# An antibody Fv against a helix-turn-helix protein, mutation by mutation

Let's begin with the surface our antibody covers. The target is a helix-turn-helix domain-containing protein, and the Fv lies across several of its helices and their connecting loops. This face is rich in lysine and arginine, with threonines and a glutamine among them.

Here is the target: MAKRVNNEPLRAMAERMFVEEGMTAKAIAATIDVTEQTIGRWRKGIQGDISWDEKRKQYLTAPNNIKKVLMTELGDLAEGKDSRIDVKAIAAVTKAIELLSDKVSAQIAMAVFKEFDSWMAVQDPEAAVSFLEWHKMFLLYKAQQEQ

Here is the starting design: VH: EVQLVESGGGLVQPGGSLRLSCAASGFNFAKYSMNWVRQAPGKGLEWVGEIGDEWDYGTTHYAESVKGRFTISRDDSKNSLYLQMNSLKTEDTAVYYCARDSDDFDPYEPYDGGFDPWGQGTTVTVSS VL: DIVMTQTPLSLSVTPGQPASISCKSSQSLVDIDGYNLLNWVLQKPGQSPQRLIYEASNRASGVPDRFSGSGSGTDFTLKISRVEAEDVGVYYCMQLLSDPTFGQGTKLEIK

A model of the two together, with the target as the first chain:
Amino acid sequence: MAKRVNNEPLRAMAERMFVEEGMTAKAIAATIDVTEQTIGRWRKGIQGDISWDEKRKQYLTAPNNIKKVLMTELGDLAEGKDSRIDVKAIAAVTKAIELLSDKVSAQIAMAVFKEFDSWMAVQDPEAAVSFLEWHKMFLLYKAQQEQ
Amino acid sequence: EVQLVESGGGLVQPGGSLRLSCAASGFNFAKYSMNWVRQAPGKGLEWVGEIGDEWDYGTTHYAESVKGRFTISRDDSKNSLYLQMNSLKTEDTAVYYCARDSDDFDPYEPYDGGFDPWGQGTTVTVSS
Amino acid sequence: DIVMTQTPLSLSVTPGQPASISCKSSQSLVDIDGYNLLNWVLQKPGQSPQRLIYEASNRASGVPDRFSGSGSGTDFTLKISRVEAEDVGVYYCMQLLSDPTFGQGTKLEIK
Repeated sequence: MAKRVNNEPLRAMAERMFVEEGMTAKAIAATIDVTEQTIGRWRKGIQGDISWDEKRKQYLTAPNNIKKVLMTELGDLAEGKDSRIDVKAIAAVTKAIELLSDKVSAQIAMAVFKEFDSWMAVQDPEAAVSFLEWHKMFLLYKAQQEQ
Repeated sequence: EVQLVESGGGLVQPGGSLRLSCAASGFNFAKYSMNWVRQAPGKGLEWVGEIGDEWDYGTTHYAESVKGRFTISRDDSKNSLYLQMNSLKTEDTAVYYCARDSDDFDPYEPYDGGFDPWGQGTTVTVSS
Repeated sequence: DIVMTQTPLSLSVTPGQPASISCKSSQSLVDIDGYNLLNWVLQKPGQSPQRLIYEASNRASGVPDRFSGSGSGTDFTLKISRVEAEDVGVYYCMQLLSDPTFGQGTKLEIK
């Protein structure tokens, strides 16, 4: 069997990319210049550890982590960064939504927006105003689904 | 028993379209990346493209020879893989196989290296 | 694209005799963890391909122990210690370091 290089630091970074940042295996492989086969092997779990798939599931379903992922992506979007449509950000938010037990009701969405808008008005009043019309449109969309 | 069964092959004129299906059974389809591989008559094997598993959100990647003309998709609720072929050329004539290419990432089983099993193939003939 | 070159392209063997197939890649197939990302596939007459060897040397489930794979880097070999009639078909090597590519195939026939 060929001699194995100790890649633990690189593997740990890749694990965080997959589990916490929600990156796809293909995107990670390209980013850190390894093969998808290597990511596949690491993803399976090492030394009796659970798979990265299970870790991501646990990470995304923890209530605090769902809030963190959502708020980070919304904050980046509100700052108008050059990569406003970031595949990693979209993937993380999409997966978090898919792991919720039920669809977000219009009532729940309204509570979240109310709290977010109050917080955002202190951080950046102009950005808070710019989101109001989008929040209204989304609440109407959710309310129509629920009829 | 793990099985892959392709269907949808047939005779089509150049410039035409055809949709192939691959029905999977005997394993948790959503956890596996899938491939299409083709074999022209009397020729060797050529990889066509792949589609990622559920945690890769079905990301696709294609051989240069089919990029822009072929689209791979999957429906995990139906355990089905699809290949939409548009703007077909005579050089696309081949037997088309689906193949399972990755592990289900169960930590209690050794890493497998992929491409097992292969389906039985469906024939596409592009001819005037 | 990684070019895979097989030799010989055709092989005629008396039953019970050994067979050896060479596969060379245009670049190293060793990954960052030291694994050789090379598979061997057999396509029997009128059948679909079936996996024989993965990661250069590991036999797939149900593959007889008369099949063995070896090699590393750019040079790989599939050996059949005693060829049987059921071993006829075309043998392909394939690489998984990048977008998969296959060797030309080696047709094994019985004399």

Everything I say about structures and binding comes from a predictive model, and none of it from laboratory measurement. Binder residues carry H: for the heavy chain or L: for the light, and target residues have no prefix. Numbering is sequential along each chain.

## 1. H:Y57G+H:F105D

When H:Y57G+H:F105D is applied, contact with the target is predicted to weaken. In the starting design, H:Y57 in CDR-H2 rests against T24 and A91 and hydrogen-bonds to R56, while H:F105 in CDR-H3 covers G40 and R43. The variant cannot be placed reliably, so we have no new contacts to inspect. Losing aromatic surface is a plausible cause, but we cannot say which ring matters more.

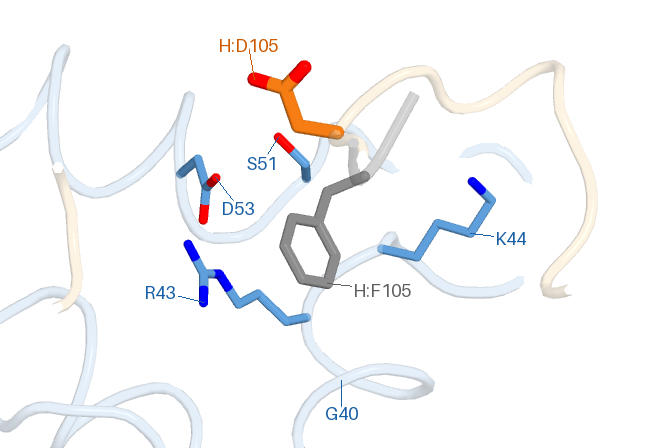
H:F105D near target G40, R43 and K44, with the old side chain gray, the new one orange and the target's residues blue. These views use one predicted model apiece and draw its polar contacts as dashes; some don't hold up in repeat predictions, and the text doesn't count them.

## 2. H:D56N

After H:D56N, the binder is expected to bind much tighter than the starting design. The CDR-H2 aspartate touches T24 and A25, hydrogen-bonds to the A25 backbone and forms a salt bridge with R43. Asparagine keeps the T24 contact and the hydrogen bond, and neighbouring H:Y57 now reaches G22.

Why might giving up a salt bridge help? H:D53 also pairs with R43, so perhaps the extra charge is redundant, and a neutral amide costs less to strip of water. This becomes the best design so far.

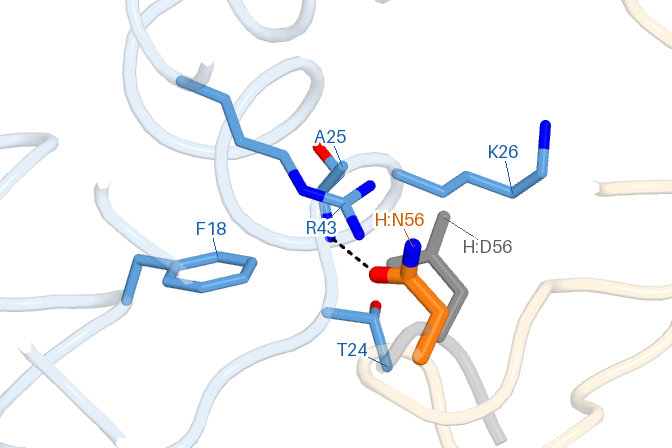
H:D56N with target T24, A25 and R43.

## 3. L:I32F+L:Y35L

Per the model, L:I32F+L:Y35L probably lowers affinity sharply. In CDR-L1, L:I32 sits against N7, V34 and T38, with a backbone hydrogen bond to N7. Phenylalanine reaches L10 and W42 but loses T38 and that bond. Leucine replacing L:Y35 keeps R41 and lets go of A2. The binder also shifts, possibly to accommodate the new ring, though either mutation could be responsible.

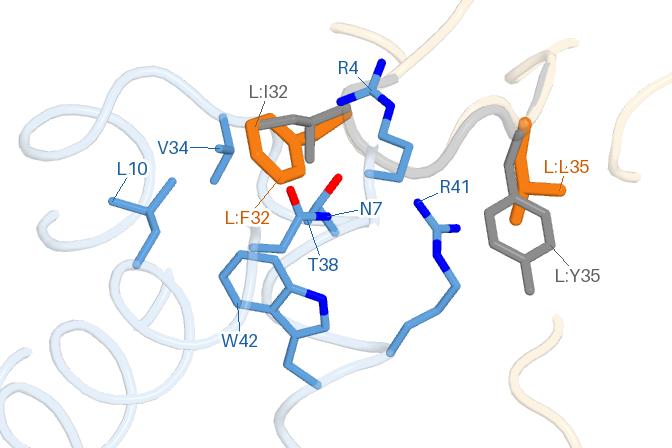
L:I32F+L:Y35L among target N7, L10, V34, T38, R41 and W42.

## 4. H:N56K+H:Y111H

Our summary for H:N56K+H:Y111H is a large predicted setback. Beforehand, H:N56 holds the A25 backbone, and H:Y111 in CDR-H3 lies across Q37, G40, R41 and K44, hydrogen-bonding to Q37. No dependable complex emerges afterwards. I suspect lysine is unwelcome near R43, and histidine may be too small and polar to cover that stretch of helix.

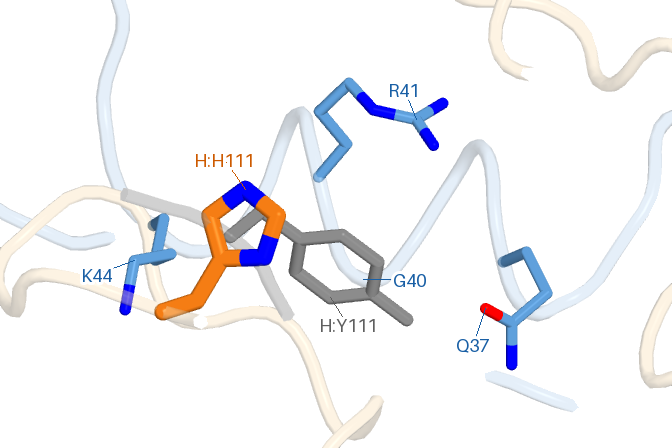
H:Y111H overlaid on the earlier design's pose, with target Q37, G40, R41 and K44.

## 5. L:D33W+L:L37S

With L:D33W+L:L37S applied, the modelled grip on the target weakens greatly. Both positions are in CDR-L1, where L:D33 hydrogen-bonds to N7 and W42, and L:L37 leans on T35 and Q37. The variant's placement is uncertain. Tryptophan puts bulk where a small hydrogen-bond acceptor sat, and serine removes nonpolar surface, so either could explain the result.

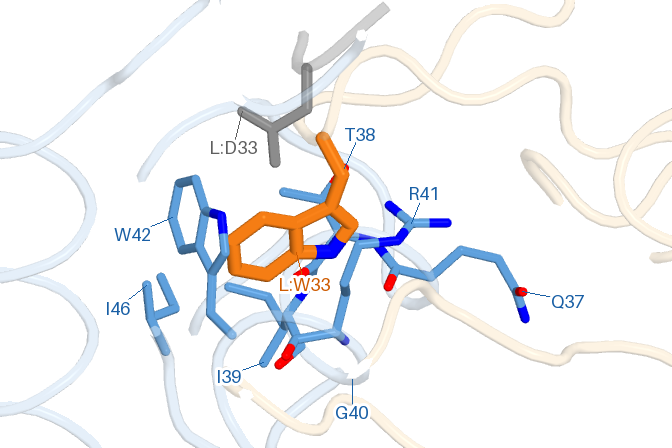
L:D33W superimposed on the earlier design's pose, near target T38, R41 and W42.

## 6. H:D103Y+L:D31E

After H:D103Y+L:D31E, we expect far looser binding. H:D103 in CDR-H3 forms a salt bridge with K44, and L:D31 in CDR-L1 pairs with R41 while hydrogen-bonding to T38. The model finds no convincing arrangement for the variant. Tyrosine cannot supply the charge for K44, and glutamate, though still acidic, may overreach its partners.

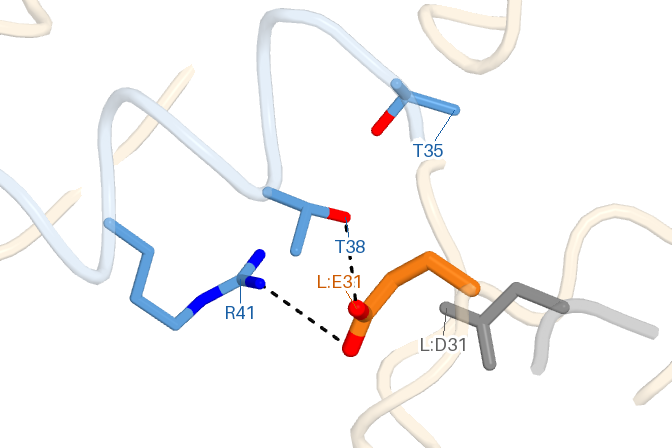
L:D31E beside target T35, T38 and R41.

## 7. L:L96V

According to the model, L:L96V probably cuts affinity substantially. This CDR-L3 leucine presses against Q37, and with valine the binder has no well-defined position. Here a lone mutation accounts for the outcome. Valine is also nonpolar, but it is shorter and branches closer to the backbone, which suggests that reach and shape matter beside Q37.

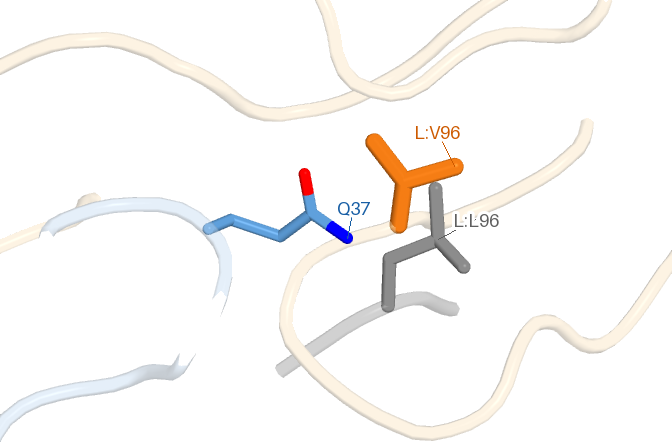
L:L96V next to target Q37.

## 8. H:F105Y+L:D33E

In sum, H:F105Y+L:D33E is a predicted improvement. H:F105 touches G40, R43 and K44, and tyrosine retains G40 and R43. Glutamate replacing L:D33 still hydrogen-bonds to N7 and rests on W42, but drops the hydrogen bond to W42.

These contacts don't explain the gain, and neither mutation is tested alone. We carry both forward, alongside H:D56N, in the best design so far.

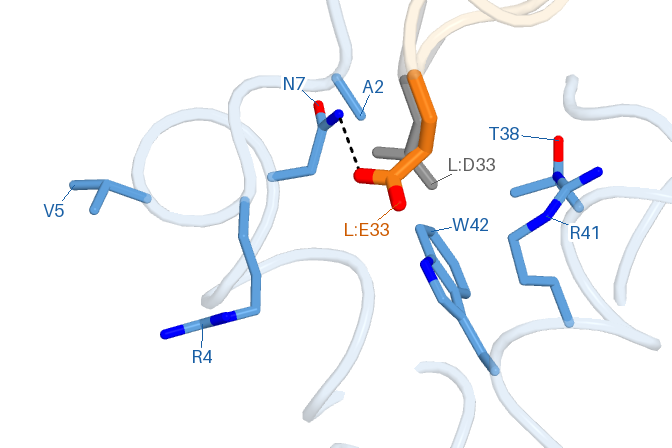
L:D33E with target N7, R41 and W42.

## 9. H:D106W+L:D31Y

When we apply H:D106W+L:D31Y, binding is predicted to weaken severely. H:D106 in CDR-H3 has a backbone hydrogen bond with K44, and L:D31 engages T38 and R41. We get no trustworthy picture of the new contacts. Both mutations trade a small acid for a large neutral ring, which plausibly suits this basic surface poorly.

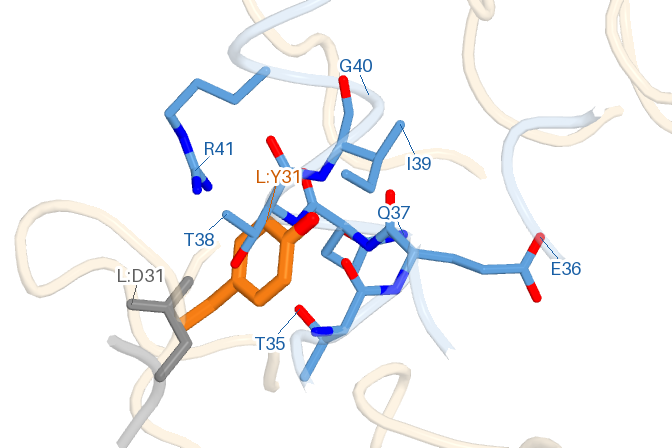
L:D31Y laid over the earlier design's pose, near target T35, T38 and R41.

## 10. L:Y35T+L:L96H

After L:Y35T+L:L96H, the binder is expected to hold on much more loosely. L:Y35 lies against R41, which threonine only grazes. Histidine replacing L:L96 stays on Q37 and adds a backbone hydrogen bond there, and H:P110 gains one with K44.

Meanwhile, H:Y111 loses its hydrogen bond to Q37 and its packing against Q37 and G40. My reading is that the new bonds do not repay the lost aromatic contact.

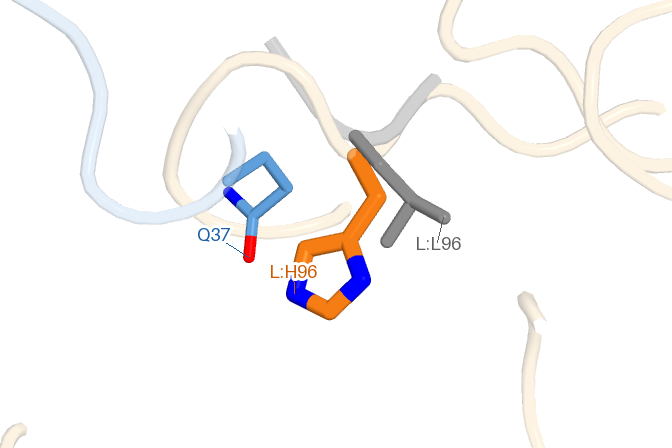
L:L96H beside target Q37, with the old binder laid onto the new pose.

## 11. H:E109G+H:G113E

Per the model, H:E109G+H:G113E probably reduces affinity a great deal. In CDR-H3, H:E109 has a backbone hydrogen bond with K44, whereas glycine makes no lasting contact. H:G113 only brushes Q37, as does its replacement.

The binder moves: H:Y108 meets Q47, and L:E33 gains salt bridges with R11 and R41, but H:Y105 leaves G40 and R43, and H:D106 loses its bond to K44. Adding one glycine and removing another may change the shape this loop prefers.

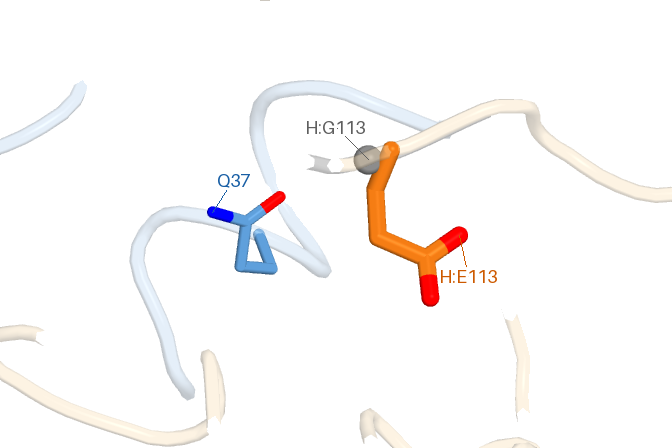
H:G113E near target Q37.

## 12. H:Y111F+L:L97Y

The summary for H:Y111F+L:L97Y is a computed improvement. Without its hydroxyl, H:F111 gives up the hydrogen bond to Q37, yet still spans Q37, G40, R41 and K44. In CDR-L3, tyrosine rests on T35, as L:L97 did.

The hydroxyl of H:Y111 thus looks dispensable, and a broader side chain may cover T35 better, although we cannot divide the credit. Both mutations join the best design so far.

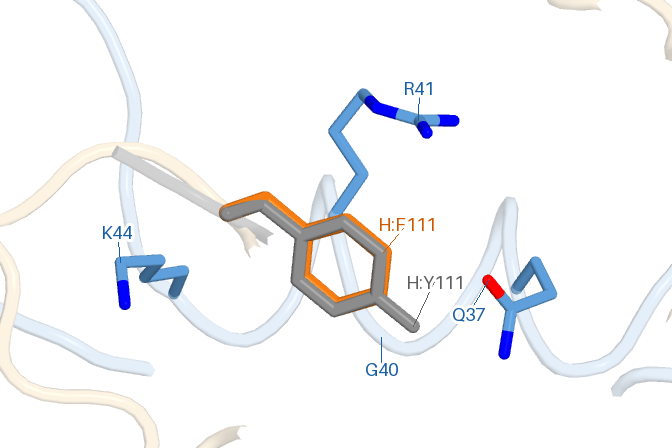
H:Y111F with target Q37, G40, R41 and K44, the old binder superimposed on the new pose.

## 13. H:Y57V

Once H:Y57V is applied, contact with the target is predicted to weaken markedly. The tyrosine lies on G22 and T24 and hydrogen-bonds to the G22 backbone and to R56. Valine keeps no consistent contact. Because this mutation comes alone, we can infer that the site favors tyrosine's long reach and polar tip over a short nonpolar group.

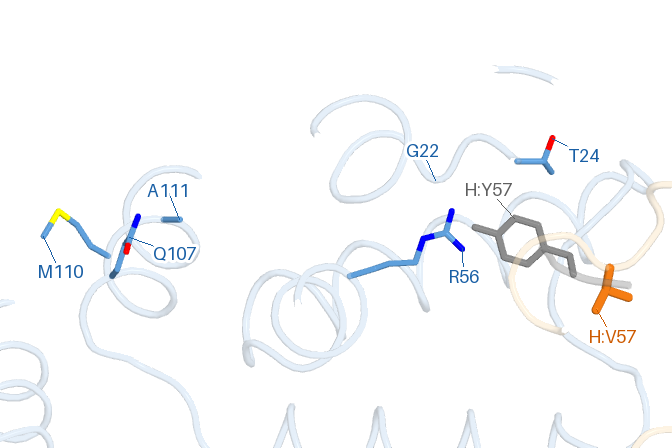
H:Y57V with target G22, T24 and R56.

## 14. L:L37Y

After L:L37Y, the predicted binding is far looser. Leucine fits against T35 and Q37, while the tyrosine variant settles into no reliable orientation. The ring may be too large for this space. Recall that serine here also accompanies a predicted loss, albeit with a second mutation, so a medium nonpolar side chain seems the better match.

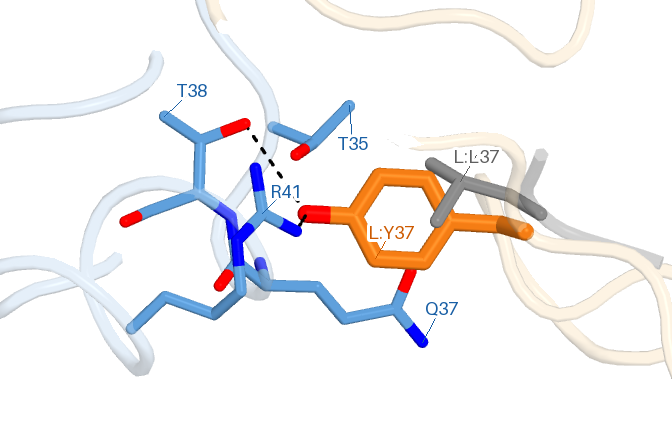
L:L37Y among target T35, Q37, T38 and R41.

## 15. H:Y57G+H:D106Y

By the model's account, H:Y57G+H:D106Y probably lowers affinity steeply. Glycine gives up the hold of H:Y57 on G22, T24 and R56. Tyrosine replacing H:D106 loses the backbone hydrogen bond and merely skims K44. H:Y108 picks up G48, apparently too little to compensate. The result agrees with H:Y57V, though H:D106Y may contribute too.

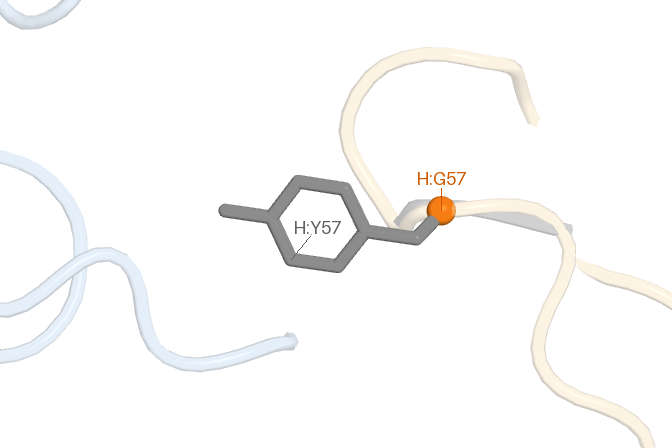
H:Y57G, with the old binder laid onto the new pose and no target residue close enough to draw.

## What this target wants from a binder

The best design overall comes from trial 12 and carries H:D56N+H:F105Y+H:Y111F+L:D33E+L:L97Y. Its predicted binding is far better than the start's, and its interface is modelled with confidence.

Here is its sequence: VH: EVQLVESGGGLVQPGGSLRLSCAASGFNFAKYSMNWVRQAPGKGLEWVGEIGDEWNYGTTHYAESVKGRFTISRDDSKNSLYLQMNSLKTEDTAVYYCARDSDDYDPYEPFDGGFDPWGQGTTVTVSS VL: DIVMTQTPLSLSVTPGQPASISCKSSQSLVDIEGYNLLNWVLQKPGQSPQRLIYEASNRASGVPDRFSGSGSGTDFTLKISRVEAEDVGVYYCMQLYSDPTFGQGTKLEIK

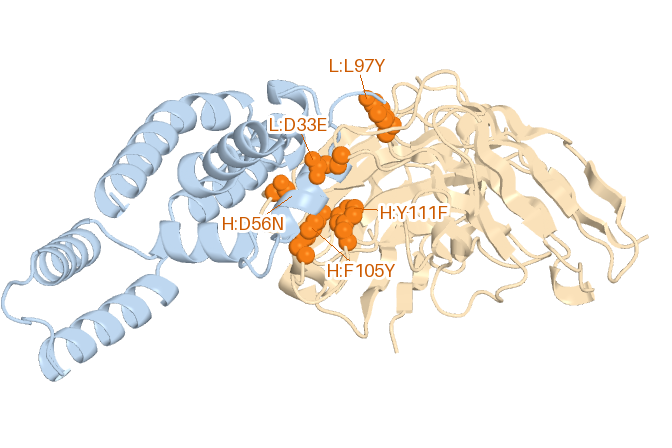
The whole final complex, target pale blue and binder pale orange, with side chains that differ from the start as orange spheres.

The predictions favor acids placed against the target's basic residues: H:E50 at K26, H:D53 at R43, H:D103 at K44, and L:D31 and L:E55 at R41. Yet beside the A25 backbone they prefer neutral H:N56 to aspartate, and this is the only gain we can assign to a single mutation.

They also favor aromatic coverage, with H:Y57 reaching G22, T24 and R56, and H:F111 lying along the helix from Q37 to K44. H:W55 covers D53, R56 and K57, though no trial varies it. Around T35 and Q37, the preferred arrangement is the leucines L:L37 and L:L96, joined by L:Y97. Nearby, L:I32 and L:E33 hold N7 while L:Y35 rests on R41.

What should we avoid? The clearest predicted penalties come from shortening H:Y57 or L:L96 and from enlarging L:L37. Paired mutations warn, less specifically, against lysine in place of H:N56, large rings in place of the acids in CDR-L1 and CDR-H3, and moving glycines within CDR-H3. On this surface, the predictions favor a side chain that fits its site over one that simply adds a hydrogen bond or salt bridge.